# Minibinder design against a Poaceae agglutinin domain-containing protein

The target is an agglutinin domain-containing protein from Poaceae, the grasses.

Target sequence: DVSEQKQLPTYLAFKGDNGQFLGAKIVEGYNYLEYSQTDIGDPSVLHKIFANKDGVVRIKSNYFDRFWRRSPNWIWADSSDTTHNNLDTLFKVTTGPDFIALQNLGNNNFCKRLTTEGKTSCLNAGIASITVEARMQCYEPVVS

Starting binder sequence: VSEIEFIYRVLAGISEEEFDEILERLPEDDDEKEYFRNEVLDFLEDVAEANGGTPTEEQLKEFDFIMSFNDELEEEVKKAAAAQ

Folding the sequences together gives this model.
């Protein structure tokens, strides 16, 4: 685990407060990210990190081959638009003792696990503080 | 001239083919090289369209942000300029 440093591994999986990995999942035709995978080896849980030295990242779902973006609070992995002024695809990493939290630069909210509107345990940039649902544990998956 | 303005001027002064040669020397995979290619070329085009290729101070800050995602690209650009 490298959570003490702001630099993340290039590839990783995220585990949420419900103990499940964040995976790519199509829900009602949209590219959601859902904390519903128990197997770190599932191809849907692999994410690629593009980071600078200041802890700002863009994150790509390897499964969808698309970047995470805010829309307007759900985080969808549907973007190929990484222009420098597209803040919705940029996240600031906050490091805690055994977790990270991701703050979307488009609305400055932290991403949290949220169940609402018929979506179960999906990633949502809708909270102003790092609640337990906003805490993510990072794992380096074994990619086969 | 600041370091980031120097990097900008080198990149603005070479062809896309020359830029592709610099990218080929990077250790990153093709997906990451394509990311940086698009970031840089889109930025150069934006400056050319907005004000004829001379970046404002704010545009140089934006460029510094783009380049902050790849220290090796900055180093390869400096190497290319030094080889001139």
């Amino acid at each position: 685990d490298v959570s003490e440093q702001k630099q993340l591994p290039t590839y990783l999986a995220f585990k949420g407060d419900n103990g499940q990995f964040l995976g790519a999942k199509i829900v009602e035709g949209y590219n959601y990210l859902e904390y519903s995978q128990t197997d770190i080896g599932d191809p849907s849980v692999l994410h690629k990190i593009f980071a600078n030295k200041d802890g700002v990242v863009r994150i790509k779902s390897n499964y969808f081959d698309r970047f995470w973006r805010r829309s307007p609070n759900w985080i969808w992995a549907d973007s190929s638009d990484t222009t420098h002024n597209n803040l919705d695809t940029l996240f600031k990493v906050t490091t805690g003792p055994d977790f990270i939290a991701l703050q979307n630069l488009g609305n400055n909210n932290f991403c949290k696990r949220l169940t609402t509107e018929g979506k179960t345990s999906c990633l949502n940039a809708g909270i102003a503080s790092i609640t337990v649902e906003a805490r993510m544990q990072c794992y380096e998956p074994v990619v086969s | 001239v600041s370091e980031i303005e120097f990097i900008y001027r080198v990149l603005a002064g070479i062809s896309e083919e020359e830029f592709d040669e610099i990218l080929e020397r990077l250790p990153e995979d093709d997906d990451e090289k394509e990311y940086f290619r698009n970031e840089v070329l889109d930025f150069l085009e934006d400056v050319a369209e907005a004000n004829g290729g001379t970046p404002t101070e704010e545009q140089l800050k934006e460029f510094d942000f783009i380049m902050s995602f790849n220290d090796e690209l900055e180093e390869e650009v400096k190497k290319a300029a030094a080889a001139q």

None of these binders was made or assayed, and all structures and binding effects are computed predictions.

## 1. D29F/E39Y

In the starting binder, the first template, loop residue Asp29 formed a salt bridge with target Lys48. Glu39, on helix 3, paired with target Arg58 and hydrogen-bonded to Thr82. The design was predicted to bind worse and was dropped. Phe29 only grazed Lys48, while Tyr39 hydrogen-bonded to Arg58 and lay against target Thr83 and His84. The lost charge pairs may have outweighed this packing.

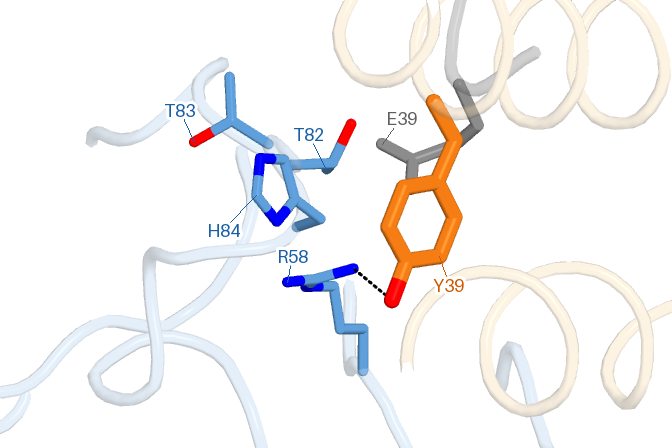
E39Y near target Arg58, Thr82, Thr83 and His84, with the old side chain gray, the new one orange and target residues blue. Here and below, any dashes link polar atoms that lie close in one sampled model; a bond that most other predictions lack is treated as absent in the text.

## 2. D31Q/E62Y

Binder Asp31, on helix 3, formed salt bridges with target Lys48 and Lys60, close to the like-charged Asp65. Binder Glu62, on helix 4, hydrogen-bonded to target His84. Predicted binding was far worse. No reliable pose emerged, so neither change could be singled out.

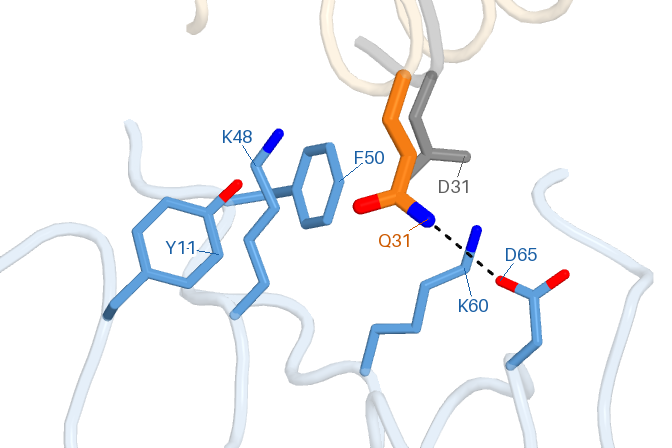
D31Q with target Lys48, Lys60 and Asp65.

## 3. E39Q/D46E

Binder Glu39 touched target Arg58 and Thr82, while Asp46, further along helix 3, hardly reached target His84. This pair was predicted to bind better and became the template. Gln39 kept the Thr82 hydrogen bond without the salt bridge, and Glu46 still only brushed His84. The contacts did not explain the gain.

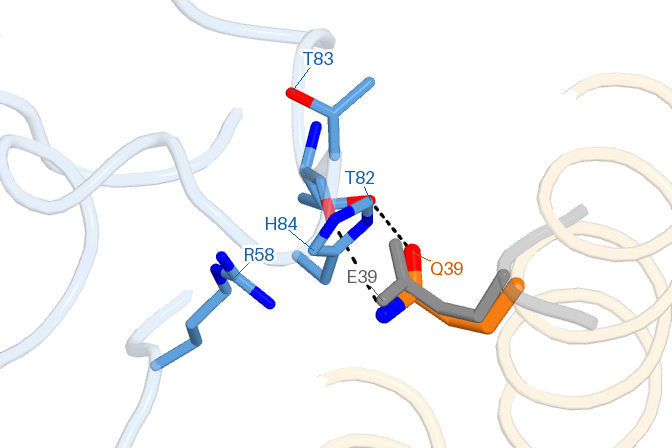
E39Q with target Arg58, Thr82, Thr83 and His84.

## 4. E62N

Binder Glu62 lay against target His84 and hydrogen-bonded to it. With asparagine, the design was predicted to bind better, and the change was carried forward. Asn62 retained the packing, while binder Glu46 now made the hydrogen bond. A shorter, neutral side chain may have made room for Glu46 beside the histidine.

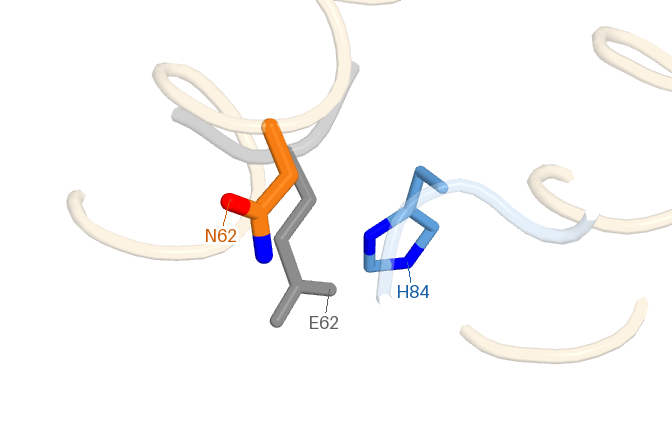
E62N beside target His84.

## 5. D31M

This change replaced the binder aspartate that bridged target Lys48 and Lys60. The design was predicted to bind worse. It adopted a different pose, with Met31 against target Phe67 and Ser80, suggesting that the charge pairs had helped to position the binder.

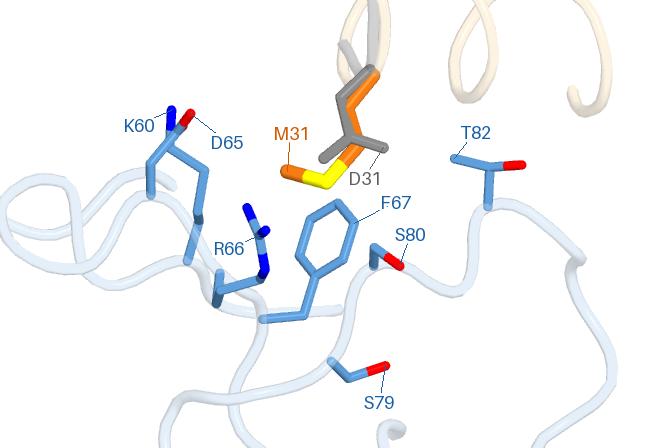
D31M with target Lys60, Phe67 and Ser80, the old binder overlaid on the new pose.

## 6. D31Y

Tyrosine took the place of binder Asp31, the partner of target Lys48 and Lys60. The prediction was for far worse binding. Tyr31 made only glancing contact with Lys48, and binder Tyr35 stopped packing against target Arg58. Like glutamine and methionine, tyrosine lacked the negative charge that these lysines appeared to favor.

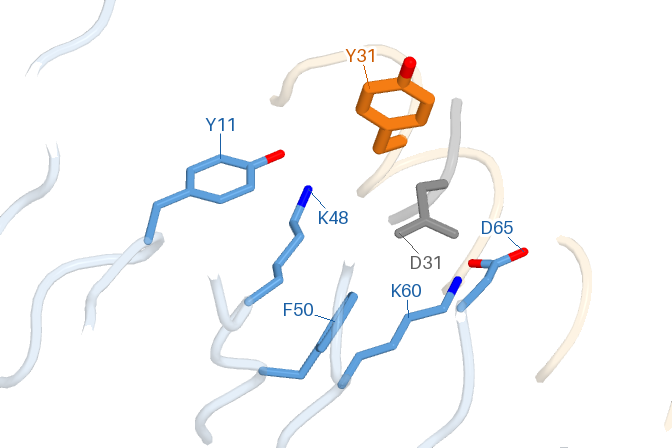
D31Y with target Lys48, Phe50, Lys60 and Asp65.

## 7. Y35R/N62I

Binder Tyr35, on helix 3, nestled among target Phe50, Arg58, Phe67 and Thr82 and hydrogen-bonded to Arg58. Binder Asn62 rested on target His84. Together the changes were predicted to bind far worse, and the binder could not be placed with confidence. Swapping a ring for a positive charge beside Arg58 was a plausible cause, though Ile62 may have contributed.

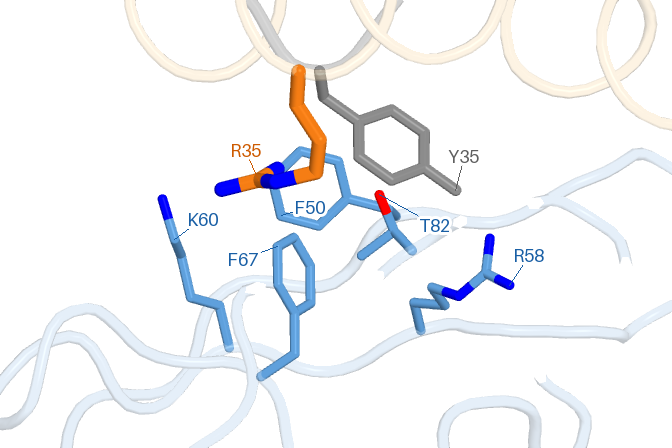
Y35R overlaid on the earlier pose, with target Phe50, Arg58, Phe67 and Thr82.

## 8. D29E/I66V

Binder Asp29 hydrogen-bonded to target Tyr11 and paired with Lys48, and binder Ile66, on helix 4, leaned on target His84. The design was predicted to bind far worse. Glu29 preserved both interactions, but Val66 had no lasting contact, and binder Phe65, Ser68 and Phe69 lost contacts with target Leu90 or Asn52. The smaller valine may have loosened helix 4, although it was not tried alone.

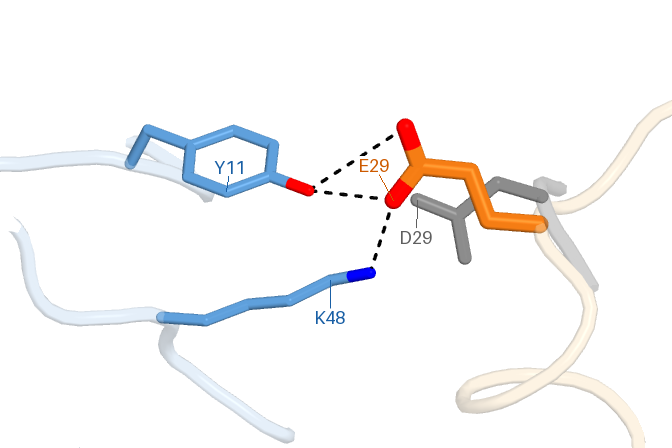
D29E with target Tyr11 and Lys48.

## 9. F43Y

Binder Phe43, on helix 3, packed against target His84. Tyrosine left predicted binding about the same, and the template was retained. Tyr43 packed similarly, and binder Asp71 gained a salt bridge with target Lys53. Either ring seemed adequate here.

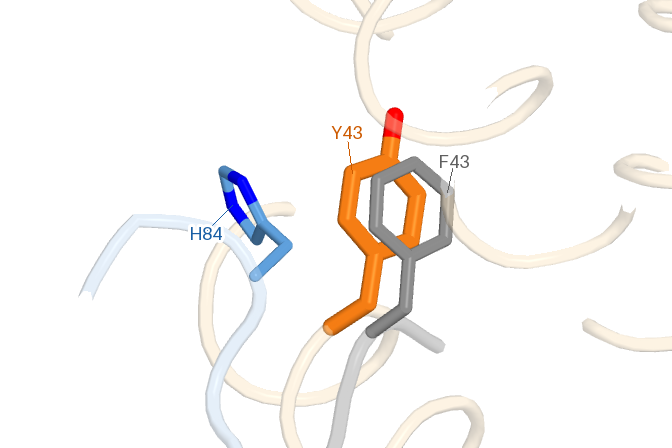
F43Y beside target His84.

## 10. E46I/F65A

Binder Glu46 hydrogen-bonded to target His84, while Phe65, on helix 4, covered target Val56 and Leu90. Binding was predicted to be far worse. Ile46 made no stable contact, Ala65 just skimmed target Asn52, and binder Ser68 and Phe69 lost their Asn52 contacts. Uncovering the hydrophobic patch was probably costly, but its effect could not be separated from that of E46I.

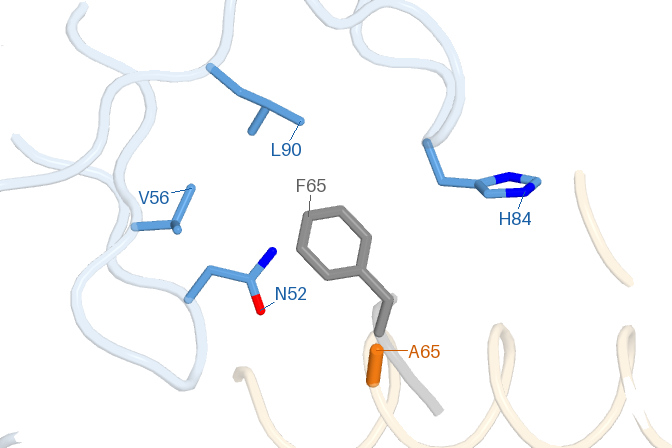
F65A with target Asn52, Val56, His84 and Leu90.

## 11. F69H

Binder Phe69, on helix 4, lay across target Phe50, Ala51 and Asn52. The histidine design was predicted to bind far worse. His69 hydrogen-bonded to the Ala51 backbone but no longer packed against Phe50 or Asn52, and binder Ser68 lost its bond to Asn52. A smaller, polar ring apparently suited this surface poorly.

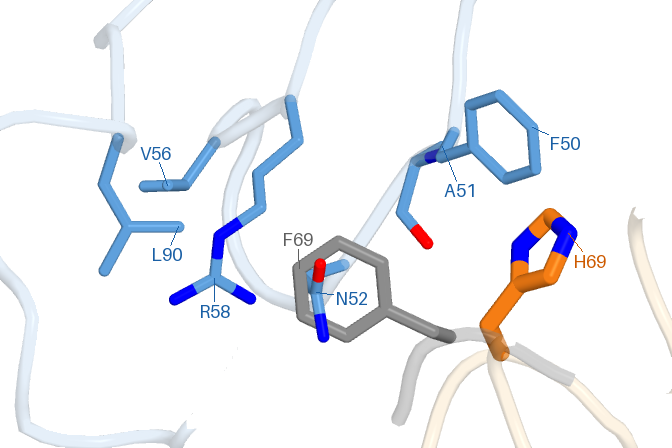
F69H with target Phe50, Ala51 and Asn52.

## 12. E32Y/Q39L

On binder helix 3, Glu32 rested against target Lys48 and Phe50, and Gln39 by now only lightly touched target Arg58, Thr82 and His84. The design was predicted to bind better and took over as the template. Tyr32 extended the packing to target Thr10 and hydrogen-bonded to the Ile49 backbone, while Leu39 settled against Thr82. Binder Ser68 gained a backbone hydrogen bond with target Lys53, though Glu46 lost its bond to His84. Either change could have improved the fit.

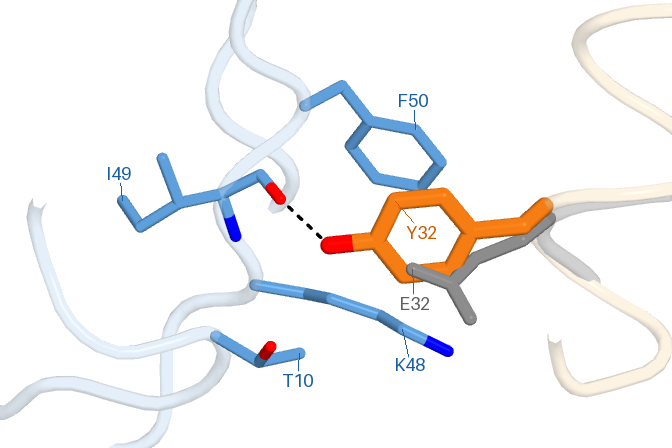
E32Y with target Thr10, Lys48, Ile49 and Phe50.

## 13. Y32Q

Binder Tyr32 contacted target Thr10, Lys48 and Phe50 and bonded to the Ile49 backbone. Glutamine was predicted to bind about equally well, so tyrosine stayed. Gln32 kept the backbone bond and the Phe50 packing, and binder Glu46 regained its bond to target His84. An aromatic ring thus seemed optional at position 32.

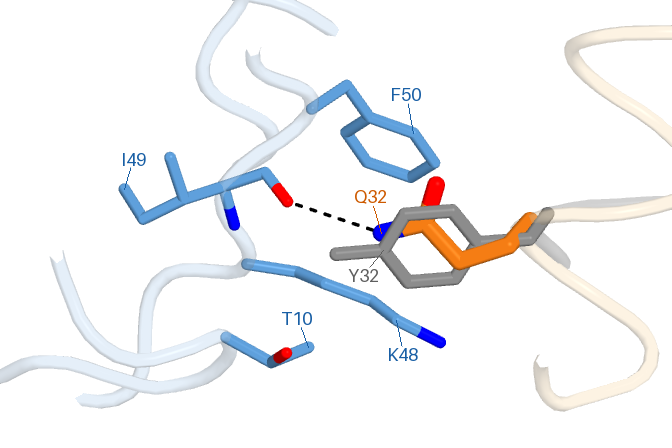
Y32Q with target Thr10, Lys48, Ile49 and Phe50.

## 14. S68N

Binder Ser68, on helix 4, hydrogen-bonded to target Asn52 and, backbone to backbone, to Lys53. Far worse binding was predicted for asparagine. The pose shifted, leaving Asn68 without a persistent contact and breaking binder packing against target His84 and Leu90. The larger side chain probably did not fit so close to the target.

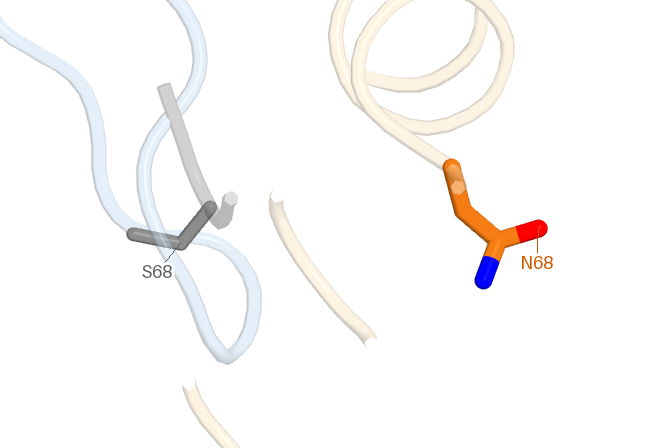
S68N, with the old binder overlaid on the new pose and no target residue near enough to draw.

## 15. Y32D

Aspartate replaced binder Tyr32, which touched target Thr10, Lys48, Ile49 and Phe50. This design was predicted to bind worse. Asp32 formed a salt bridge with Lys48 but lacked the Phe50 packing and Ile49 bond shared by tyrosine and glutamine. It was probably too short to supply them.

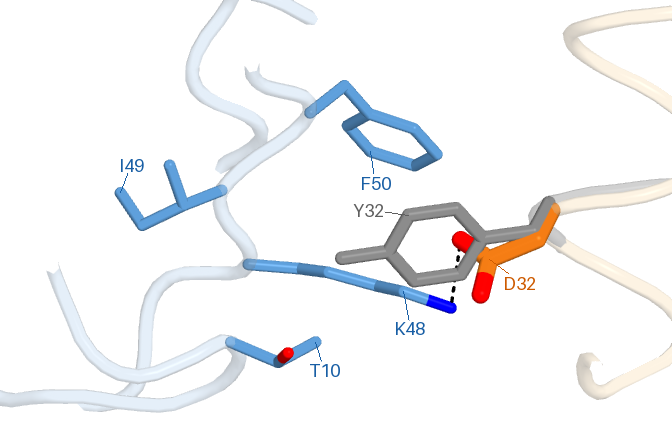
Y32D with target Thr10, Lys48, Ile49 and Phe50.

## 16. F36R

Binder Phe36, on helix 3, had no consistent contact with the target. The arginine design was predicted to bind better and became the template. Arg36 made no such contact either, but binder Leu39 and Glu46 engaged target His84, and binder Asp42 packed against target Thr83. The effect seemed indirect, perhaps through the seating of helix 3.

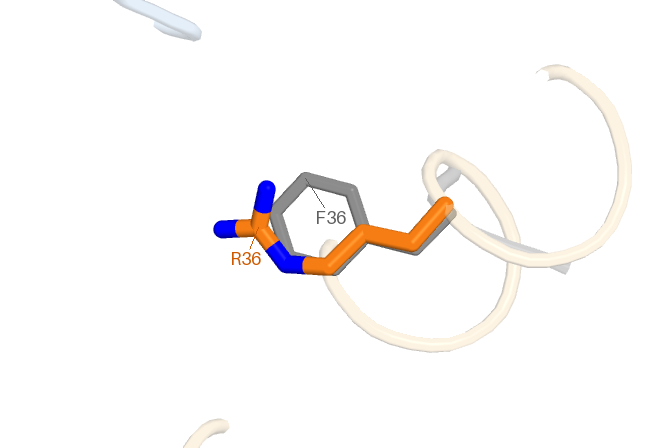
F36R, with no target residue near enough to draw.

## 17. S68E

Glutamate replaced binder Ser68, the hydrogen-bonding partner of target Asn52 and Lys53. The design was predicted to bind far worse. Glu68 lay against Lys53 without either bond and brought its charge close to target Asp54. As with asparagine, size was a likely problem, here compounded by repulsion.

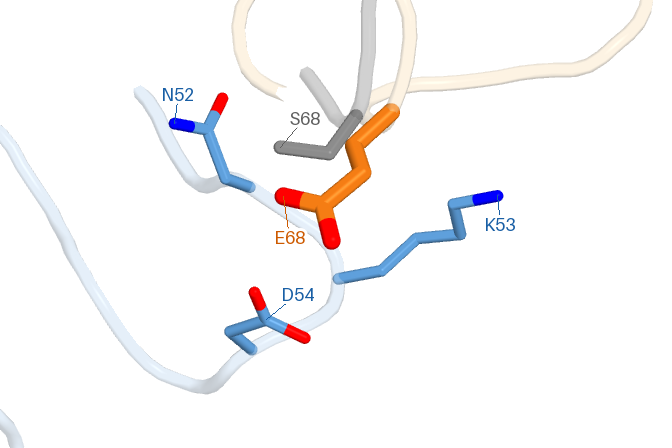
S68E with target Asn52, Lys53 and Asp54.

## 18. Y32F/Y35F

Besides their packing, binder Tyr32 hydrogen-bonded to the target's Ile49 backbone and binder Tyr35 to target Arg58. With phenylalanine at both positions, predicted binding was far worse. The rings kept their packing partners but lost the hydrogen bonds, suggesting that at least one hydroxyl mattered.

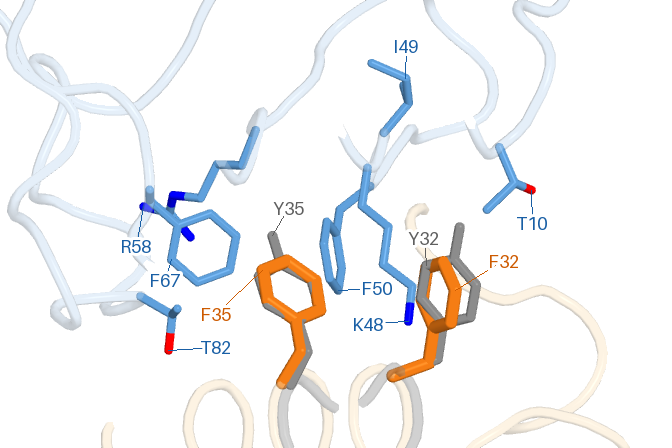
Y32F/Y35F with target Thr10, Lys48, Ile49, Phe50, Arg58, Phe67 and Thr82.

## Final design

The best overall was design 16, carrying E32Y/F36R/E39L/D46E/E62N. It was predicted to bind far better than the starting binder, with a confidently modelled interface.

Final sequence: VSEIEFIYRVLAGISEEEFDEILERLPEDDDYKEYRRNLVLDFLEEVAEANGGTPTEEQLKNFDFIMSFNDELEEEVKKAAAAQ

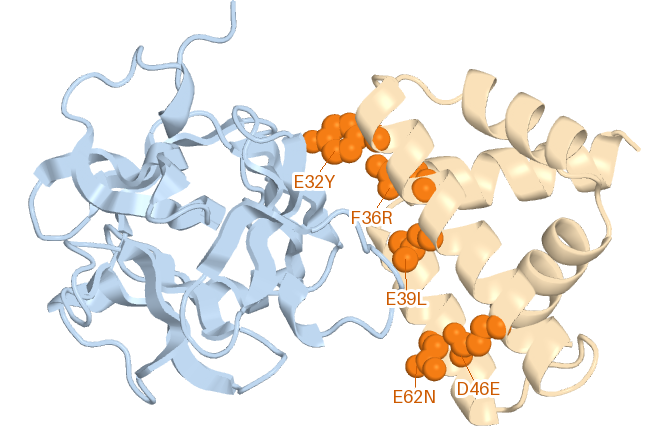
The final complex, with the target pale blue, the binder pale orange and side chains that differ from the start as orange spheres.

## What the target wants

The predictions favored an interface carried by binder helices 3 and 4. At the target's Lys48 and Lys60, they favored aspartate at binder position 31, with Asp29 also pairing with Lys48. Position 32 suited tyrosine or glutamine, each able to reach target Phe50 and bond to the Ile49 backbone. Binder Tyr35 supplied both a ring and a hydrogen bond beside target Arg58.

On helix 4, the preferred set was Phe65 over target Val56 and Leu90, a small Ser68 against Asn52 and Lys53, and Phe69 across Phe50 to Asn52. Target His84 was best surrounded by binder Leu39, an aromatic residue at 43, Glu46, Asn62 and Ile66, though several of these were changed only in pairs. Away from direct contact, binder position 36 favored arginine over phenylalanine.

The predictions argued against neutral residues at binder position 31, aspartate at 32, larger side chains at 68 and histidine at 69. Paired changes also cautioned against shrinking Phe65 or Ile66, placing arginine at 35, or removing the hydroxyls of both Tyr32 and Tyr35.